The target was Ribonuclease H.

Target sequence: MTVIYTDGACAGNPGPGGWAWAVAPEGSPRGSGGAARTTNQRMELQAVLEALRAMDGDVTIVSDSTYVVNCFRDRWWVKWKANGWRNSKKEPVANTDLWMPLVDLVQQRRPVFRWVKGHSGDPMNDLVDRLAVAASQGPFDSPPPEAPPSQPDHPTLF

Starting minibinder sequence: PPNFIIELNPREEYDDYYIMYAFDDKGNYYRIKVAKDKDGFADLEKVLDYEEISKEEFEEALQ

Every structure and outcome here reflects a prediction model's picture of the interface, not a laboratory measurement.

The first candidate made two swaps in the starting binder, Glu7Tyr and Glu45Asp, and predicted affinity fell. Glu7, on the binder's first strand, had formed a salt bridge with target Arg114, while loop residue Glu45 had rested against target Trp115. The variant could not be placed reliably. Removing a charge or shortening a side chain could each have contributed. The starting design remained the baseline, the best design so far and the parent of each new candidate.

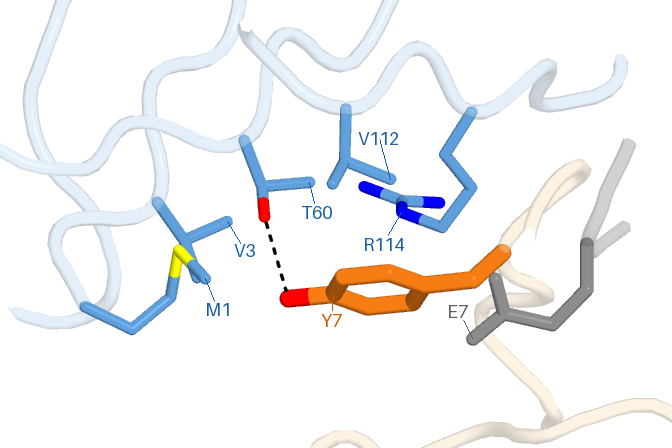
Glu7Tyr near target Val112 and Arg114, with the old side chain gray, the new one orange and target residues blue. Only one of the repeated predictions is pictured each time, with dashes for its possible hydrogen bonds; a bond that most other predictions lack is treated as absent in the text.

Asp39Pro, in a binder loop, also lowered predicted affinity. Asp39 had made no consistent contact with the target, so lost contacts did not explain why the binder's placement became uncertain. Proline restricts the backbone and may have distorted the loop.

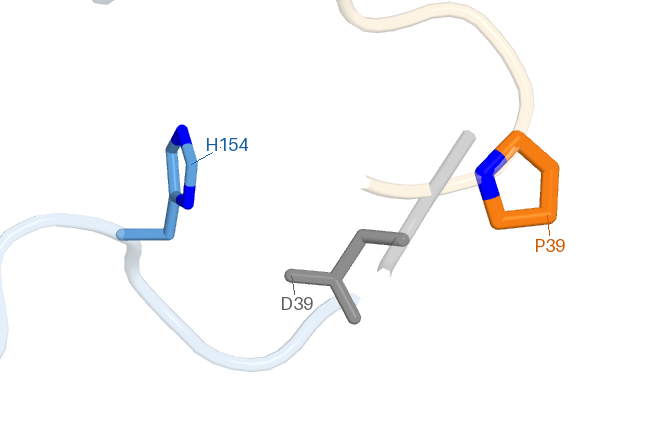
Asp39Pro laid onto the earlier pose, with target His154.

With Ile5Val, Ile6Met and Leu8Ile together, predicted affinity rose sharply. On the first strand, Val5 kept the contacts with target Arg114 and Val116 and added Val62. Met6, like the isoleucine before it, lay against target Trp115 and shared a backbone hydrogen bond with it. In the following loop, Ile8 retained target Arg73 and Phe113 and also reached Val69 and Arg114.

Elsewhere, binder Glu7 stopped packing against Arg114 but kept its salt bridge, and binder Arg11 no longer sat against the like-charged target Arg73. Better hydrophobic fit and less repulsion were both plausible reasons, though no single swap could be credited. All three entered the baseline.

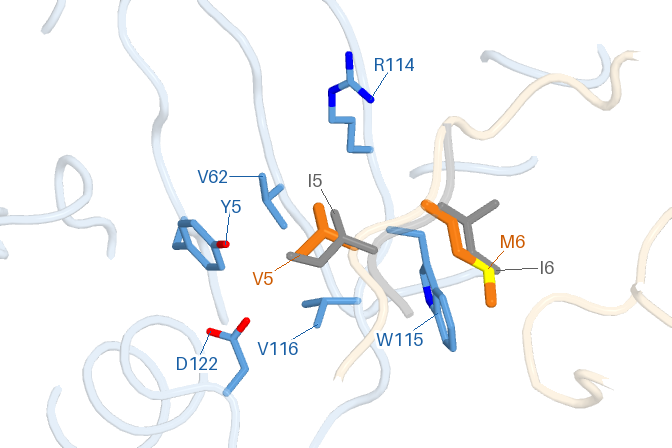
Ile5Val and Ile6Met beside target Val62, Arg114, Trp115 and Val116.

Met6Glu came next, and predicted affinity fell steeply. Met6 had met target Trp115 through both backbone and side chain, whereas the glutamate variant had no dependable docking position. Glutamate can make the same backbone bond, so the likely problem was a charge where a nonpolar side chain had covered the indole ring.

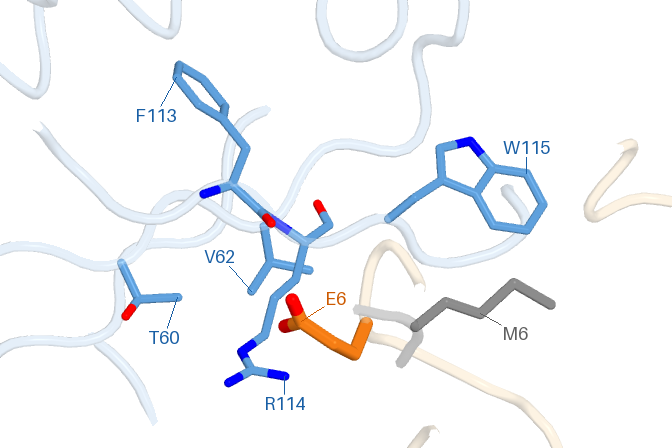
Met6Glu laid onto the earlier pose, near target Phe113, Arg114 and Trp115.

A candidate combining Asn3Leu, Ala42Val and Glu45Leu produced a large fall in predicted affinity. All three positions lay in binder loops. Asn3 had touched target Ser120, Gly121 and Asp122, the Ala42 backbone had hydrogen-bonded to target Arg73, and Glu45 had leaned on target Trp115. No clear arrangement emerged for the variant. Leucine may have suited the polar target loop poorly, but the three effects could not be separated.

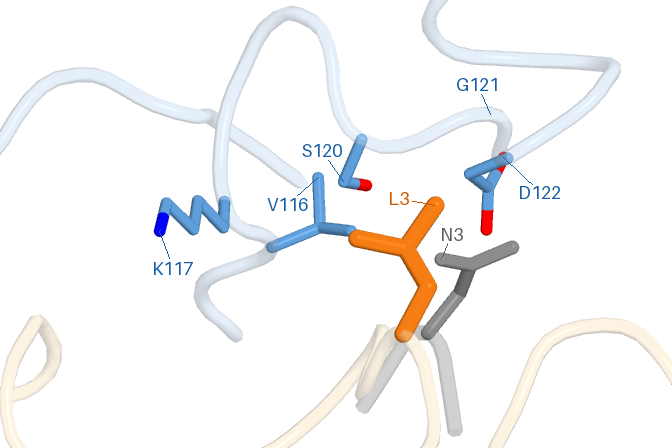
Asn3Leu on the earlier pose, beside target Ser120, Gly121 and Asp122.

Val5Asp, Ile8Glu and Leu44Tyr were tried together, and predicted affinity dropped far below the baseline. The binder adopted a different pose. Asp5 met target Trp115 and Lys117 instead of Val62, Arg114 and Val116, and loop position 44 moved from target Trp115 to His119. Glu8 left the patch around target Val69 and Phe113, hydrogen-bonding to His119 but lying near the negative Asp64. Putting carboxylates at two hydrophobic positions probably made the original site unfavorable.

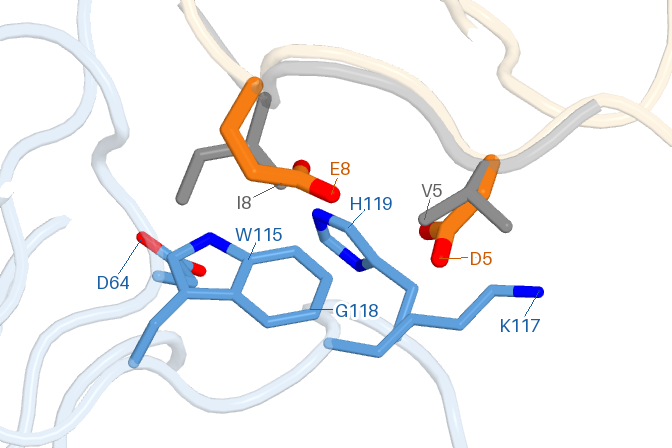
Ile8Glu and Val5Asp near target Asp64, Trp115, Lys117 and His119, with the old binder laid onto the new pose.

For Ile8Met, Leu44Ile and Glu45Tyr, the result was a steep fall in predicted affinity. Binder Ile8 had fitted among target Val69, Arg73, Phe113 and Arg114, and binder Leu44 and Glu45 had both touched target Trp115. The new contacts could not be trusted. Since positions 8 and 44 stayed hydrophobic, side-chain shape may have mattered, or the bulky tyrosine may have been responsible.

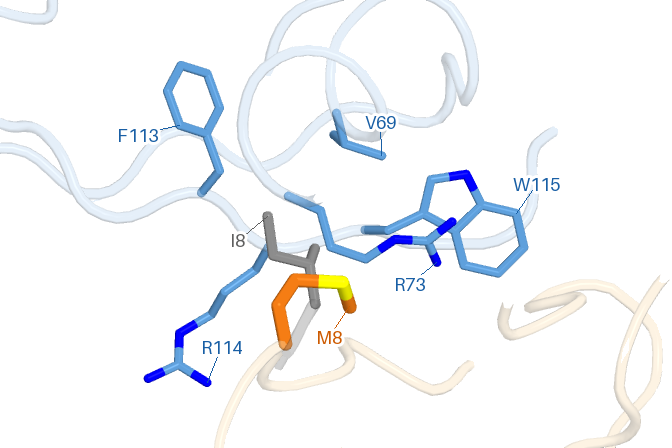
Ile8Met on the earlier pose, among target Val69, Arg73, Phe113 and Arg114.

Asn3Asp, Phe41Gly and Glu45Asp sent predicted affinity sharply down, leaving the complex poorly defined. Aspartate at position 3 would have brought a negative charge near target Asp122. Glycine removed the ring that had rested on target Asp74 and could have loosened its loop, while the shorter Asp45 had less reach toward target Trp115. Any of these might have contributed.

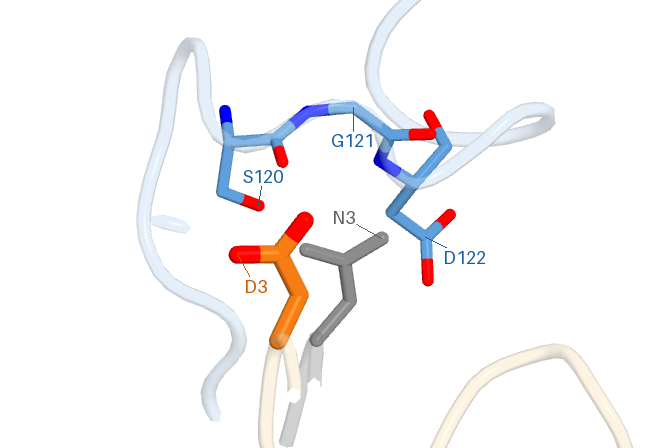
Asn3Asp laid onto the earlier pose, with target Ser120, Gly121 and Asp122.

The neighboring swaps Asn3Tyr and Phe4Tyr lowered predicted affinity greatly. Binder Asn3 had nestled against the target loop around Ser120, while binder Phe4 had only grazed target Trp115, Val116 and Lys117. The variant found no convincing position. A large ring may have crowded that loop, although the hydroxyl added at position 4 was also a suspect.

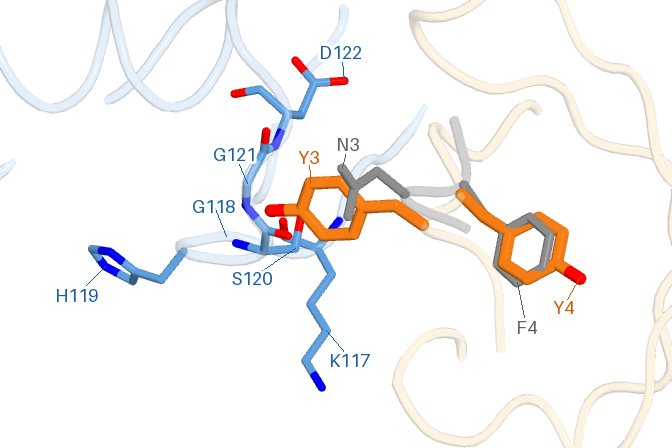
Asn3Tyr and Phe4Tyr on the earlier pose, along target residues Lys117 to Asp122.

When the same pair was changed by Asn3Ile and Phe4Ile, predicted affinity again fell a long way. Branched nonpolar side chains replaced both the amide beside target Ser120 and the lightly contacting ring, and the binding mode became uncertain. This fitted a preference for a small, neutral, polar residue at position 3, but a need for Phe4 would have explained it too.

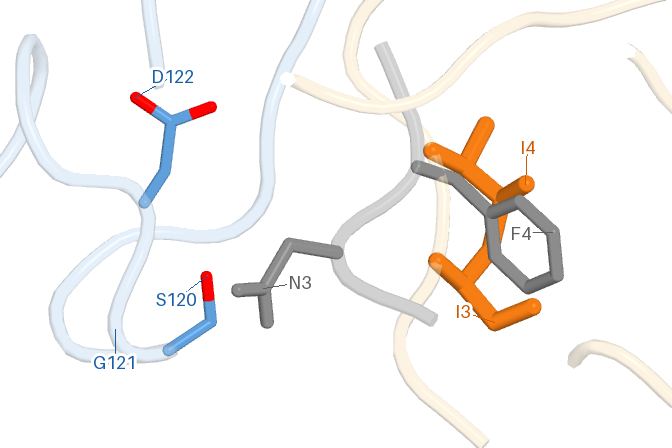
Asn3Ile and Phe4Ile on the earlier pose, near target Ser120, Gly121 and Asp122.

Another candidate carried Phe4Tyr, Ala42Glu and Leu62Gln, and its predicted affinity was much lower. Binder Phe4 had made only glancing contacts, as had Leu62, on the binder's helix near target Arg114. Ala42 had engaged target Arg73 through its backbone. Glutamate might seem a natural partner for that arginine, yet no reliable complex appeared, and the old contacts did not identify the cause.

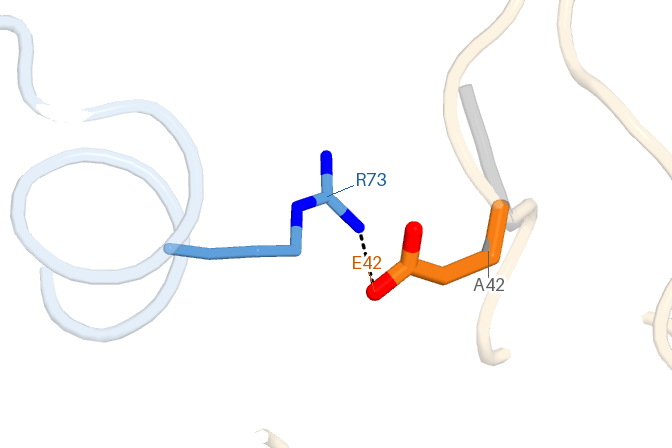
Ala42Glu next to target Arg73.

Pairing Asn3Asp with Met6Val brought a large drop in predicted affinity. The binder's placement was unresolved, so only the old contacts offered clues. Asp3 may have been repelled by target Asp122, and valine may have been too short to cover target Trp115 as methionine and isoleucine had. The baseline still differed from the start only by Ile5Val, Ile6Met and Leu8Ile.

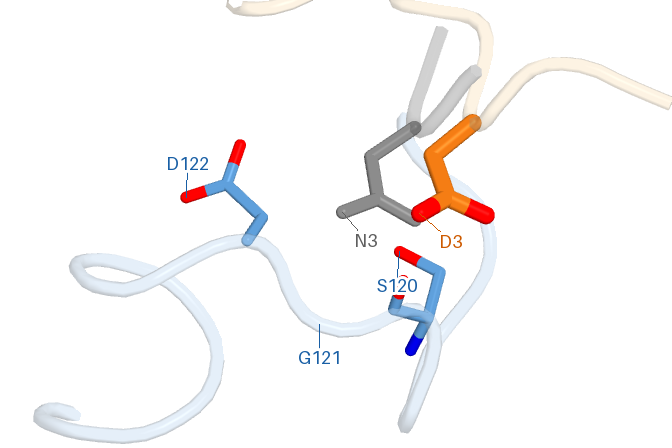
Asn3Asp beside target Ser120, Gly121 and Asp122.

Glu7Asp with Phe23Tyr raised predicted affinity greatly. Shortening binder residue 7 gave up the salt bridge to target Arg114, leaving Asp7 only brushing Val112, Phe113 and Arg114. On the binder's third strand, Tyr23 preserved the ring's contact with Arg114 and added a hydrogen bond to it. Binder Asn3 also lost touch with target Asp122.

The arginine may have been better served by a partner offering both packing and a hydrogen bond than by the salt bridge, but neither swap was tested alone. Both were carried forward.

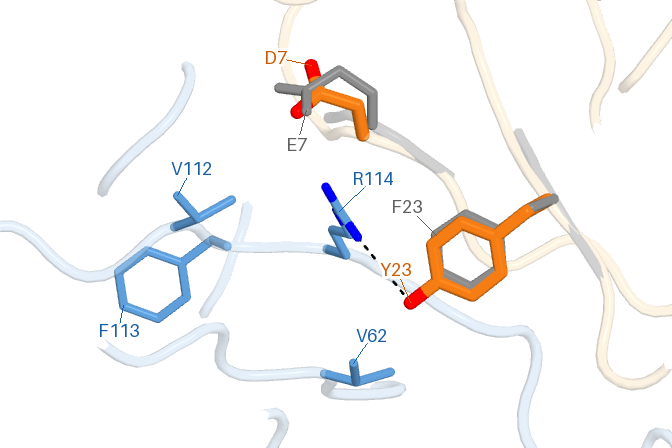
Glu7Asp and Phe23Tyr with target Val62, Val112, Phe113 and Arg114.

After the single swap Phe41Lys, predicted affinity rose. This binder loop position lay against target Asp74 both before and after. Lysine plausibly suited an acidic neighbor better than a nonpolar ring did, offering a flexible chain and a positive charge, although no salt bridge was seen. Lys41 joined the baseline.

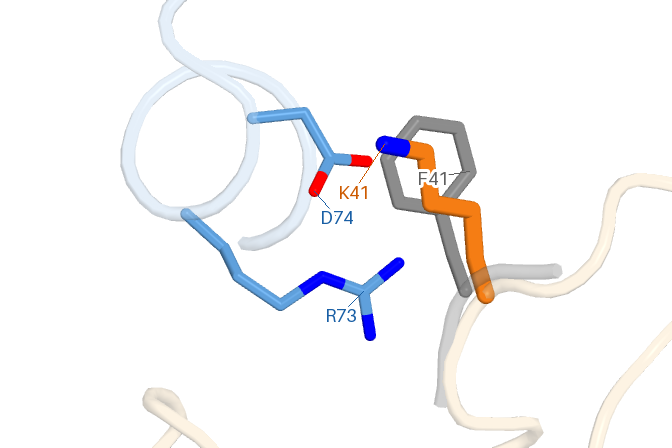
Phe41Lys beside target Arg73 and Asp74.

Met6Ile and Asp25Thr left predicted affinity essentially unchanged. Ile6 kept both the backbone bond and the packing with target Trp115, while binder loop residue 25 shifted from target Pro123 to Asp122. Binder Asp7 gained a salt bridge to target Arg114 as Tyr23 lost its hydrogen bond there, changes that may have offset each other. Neither swap was kept.

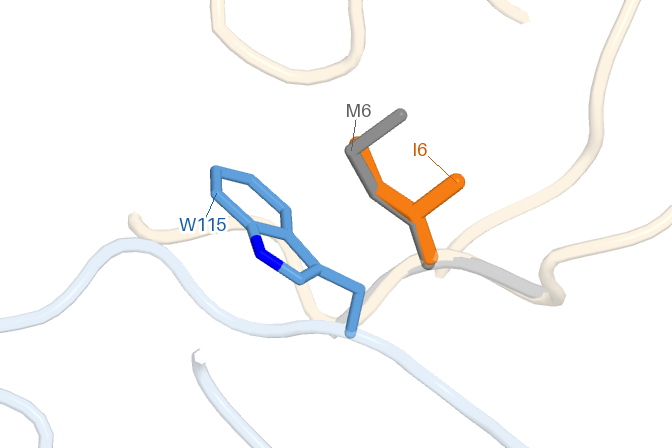
Met6Ile against target Trp115.

Combining Met6Ile, Ile8Glu and Asp25Ile made predicted affinity fall heavily, with no trustworthy pose. Binder Ile8 had been surrounded by target Val69, Phe72, Arg73, Phe113 and Arg114, and binder Asp25 had touched target Pro123. Isoleucine at position 6 had already been tolerated beside Trp115. The likeliest cause was therefore a charge in the largely nonpolar site at position 8, despite the nearby arginines, though Asp25Ile could not be excluded.

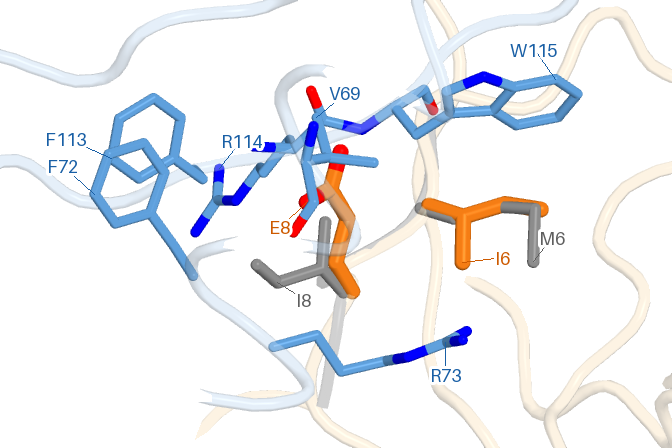
Ile8Glu and Met6Ile on the earlier pose, with target Val69, Phe72, Arg73, Phe113 and Trp115.

The candidate with Asn3Glu, Asp7Tyr and Lys41Phe showed far lower predicted affinity. It put a charge at the contact with target Ser120, added a large ring where Asp7 had skimmed the target strand, and reversed the favorable swap beside target Asp74. That reversal probably contributed, but without a well-defined complex the roles of the others stayed unclear.

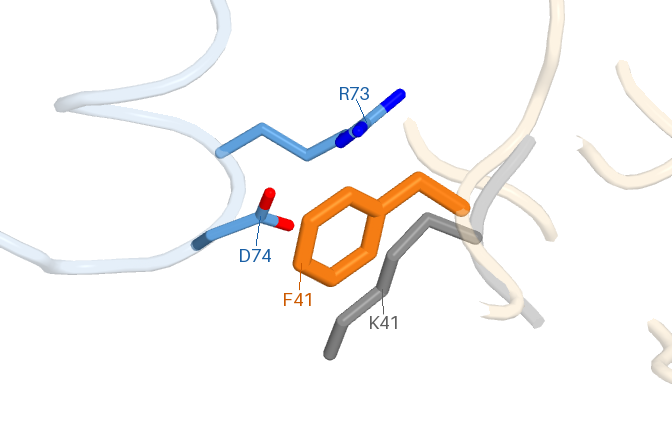
Lys41Phe laid onto the earlier pose, near target Arg73 and Asp74.

With Leu62Tyr, predicted affinity fell. Both side chains at this binder helix position made only marginal contact with target Arg114. The losses appeared elsewhere, as binder Ile8 parted from target Phe72 and binder Pro10 from target Arg73. The larger ring may have subtly altered how the binder sat, and Leu62 was retained.

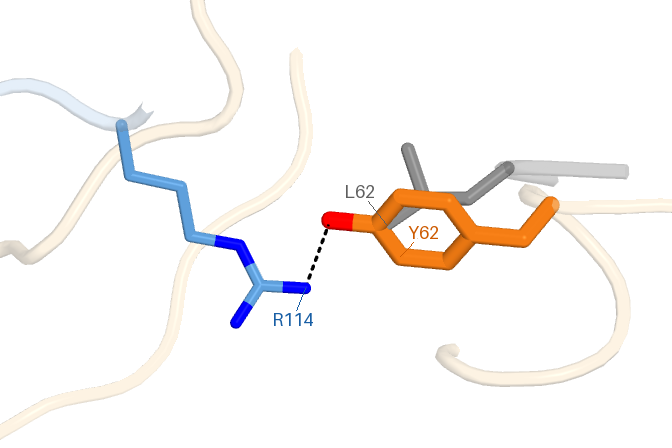
Leu62Tyr near target Arg114.

The best design overall carried Ile5Val, Ile6Met, Glu7Asp, Leu8Ile, Phe23Tyr and Phe41Lys. Its interface was confidently modelled, and its predicted affinity stood far above that of the start.

Final sequence: PPNFVMDINPREEYDDYYIMYAYDDKGNYYRIKVAKDKDGKADLEKVLDYEEISKEEFEEALQ

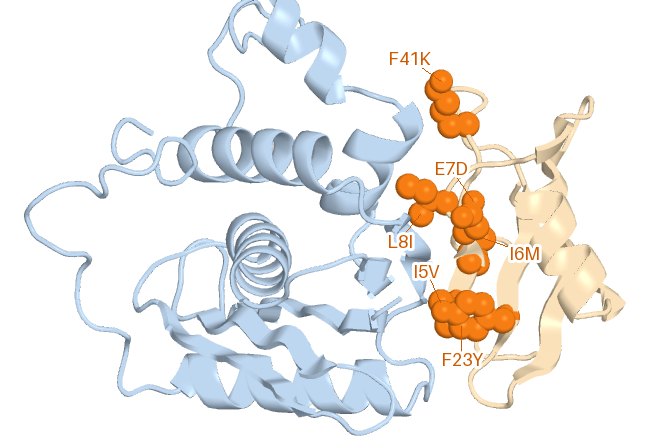
The whole final complex, with the target pale blue, the binder pale orange and side chains that differ from the start as orange spheres.

For this target, the predictions favored a binder strand joined to target Trp115 by a backbone hydrogen bond and supported by well-fitted nonpolar side chains. That meant valine at binder position 5 against target Val62 and Val116, methionine or isoleucine at 6 over Trp115, and isoleucine at 8 among Val69, Phe72 and Phe113. Around this core, they favored tyrosine at 23 to pack and hydrogen-bond with target Arg114, accompanied by aspartate at 7, and lysine at 41 beside target Asp74. Supporting contacts came from binder Asn3 at target Ser120, Pro10 and the Ala42 backbone at target Arg73, Asp25 at target Pro123, and Leu44 and Glu45 at target Trp115.

The predictions disfavored glutamate at binder position 6, proline at 39 and tyrosine at 62, each tested alone. On the less direct evidence of combined swaps, they also favored keeping acidic residues out of positions 5 and 8, and leaving Asn3, Phe4, Ala42, Leu44 and Glu45 as they were.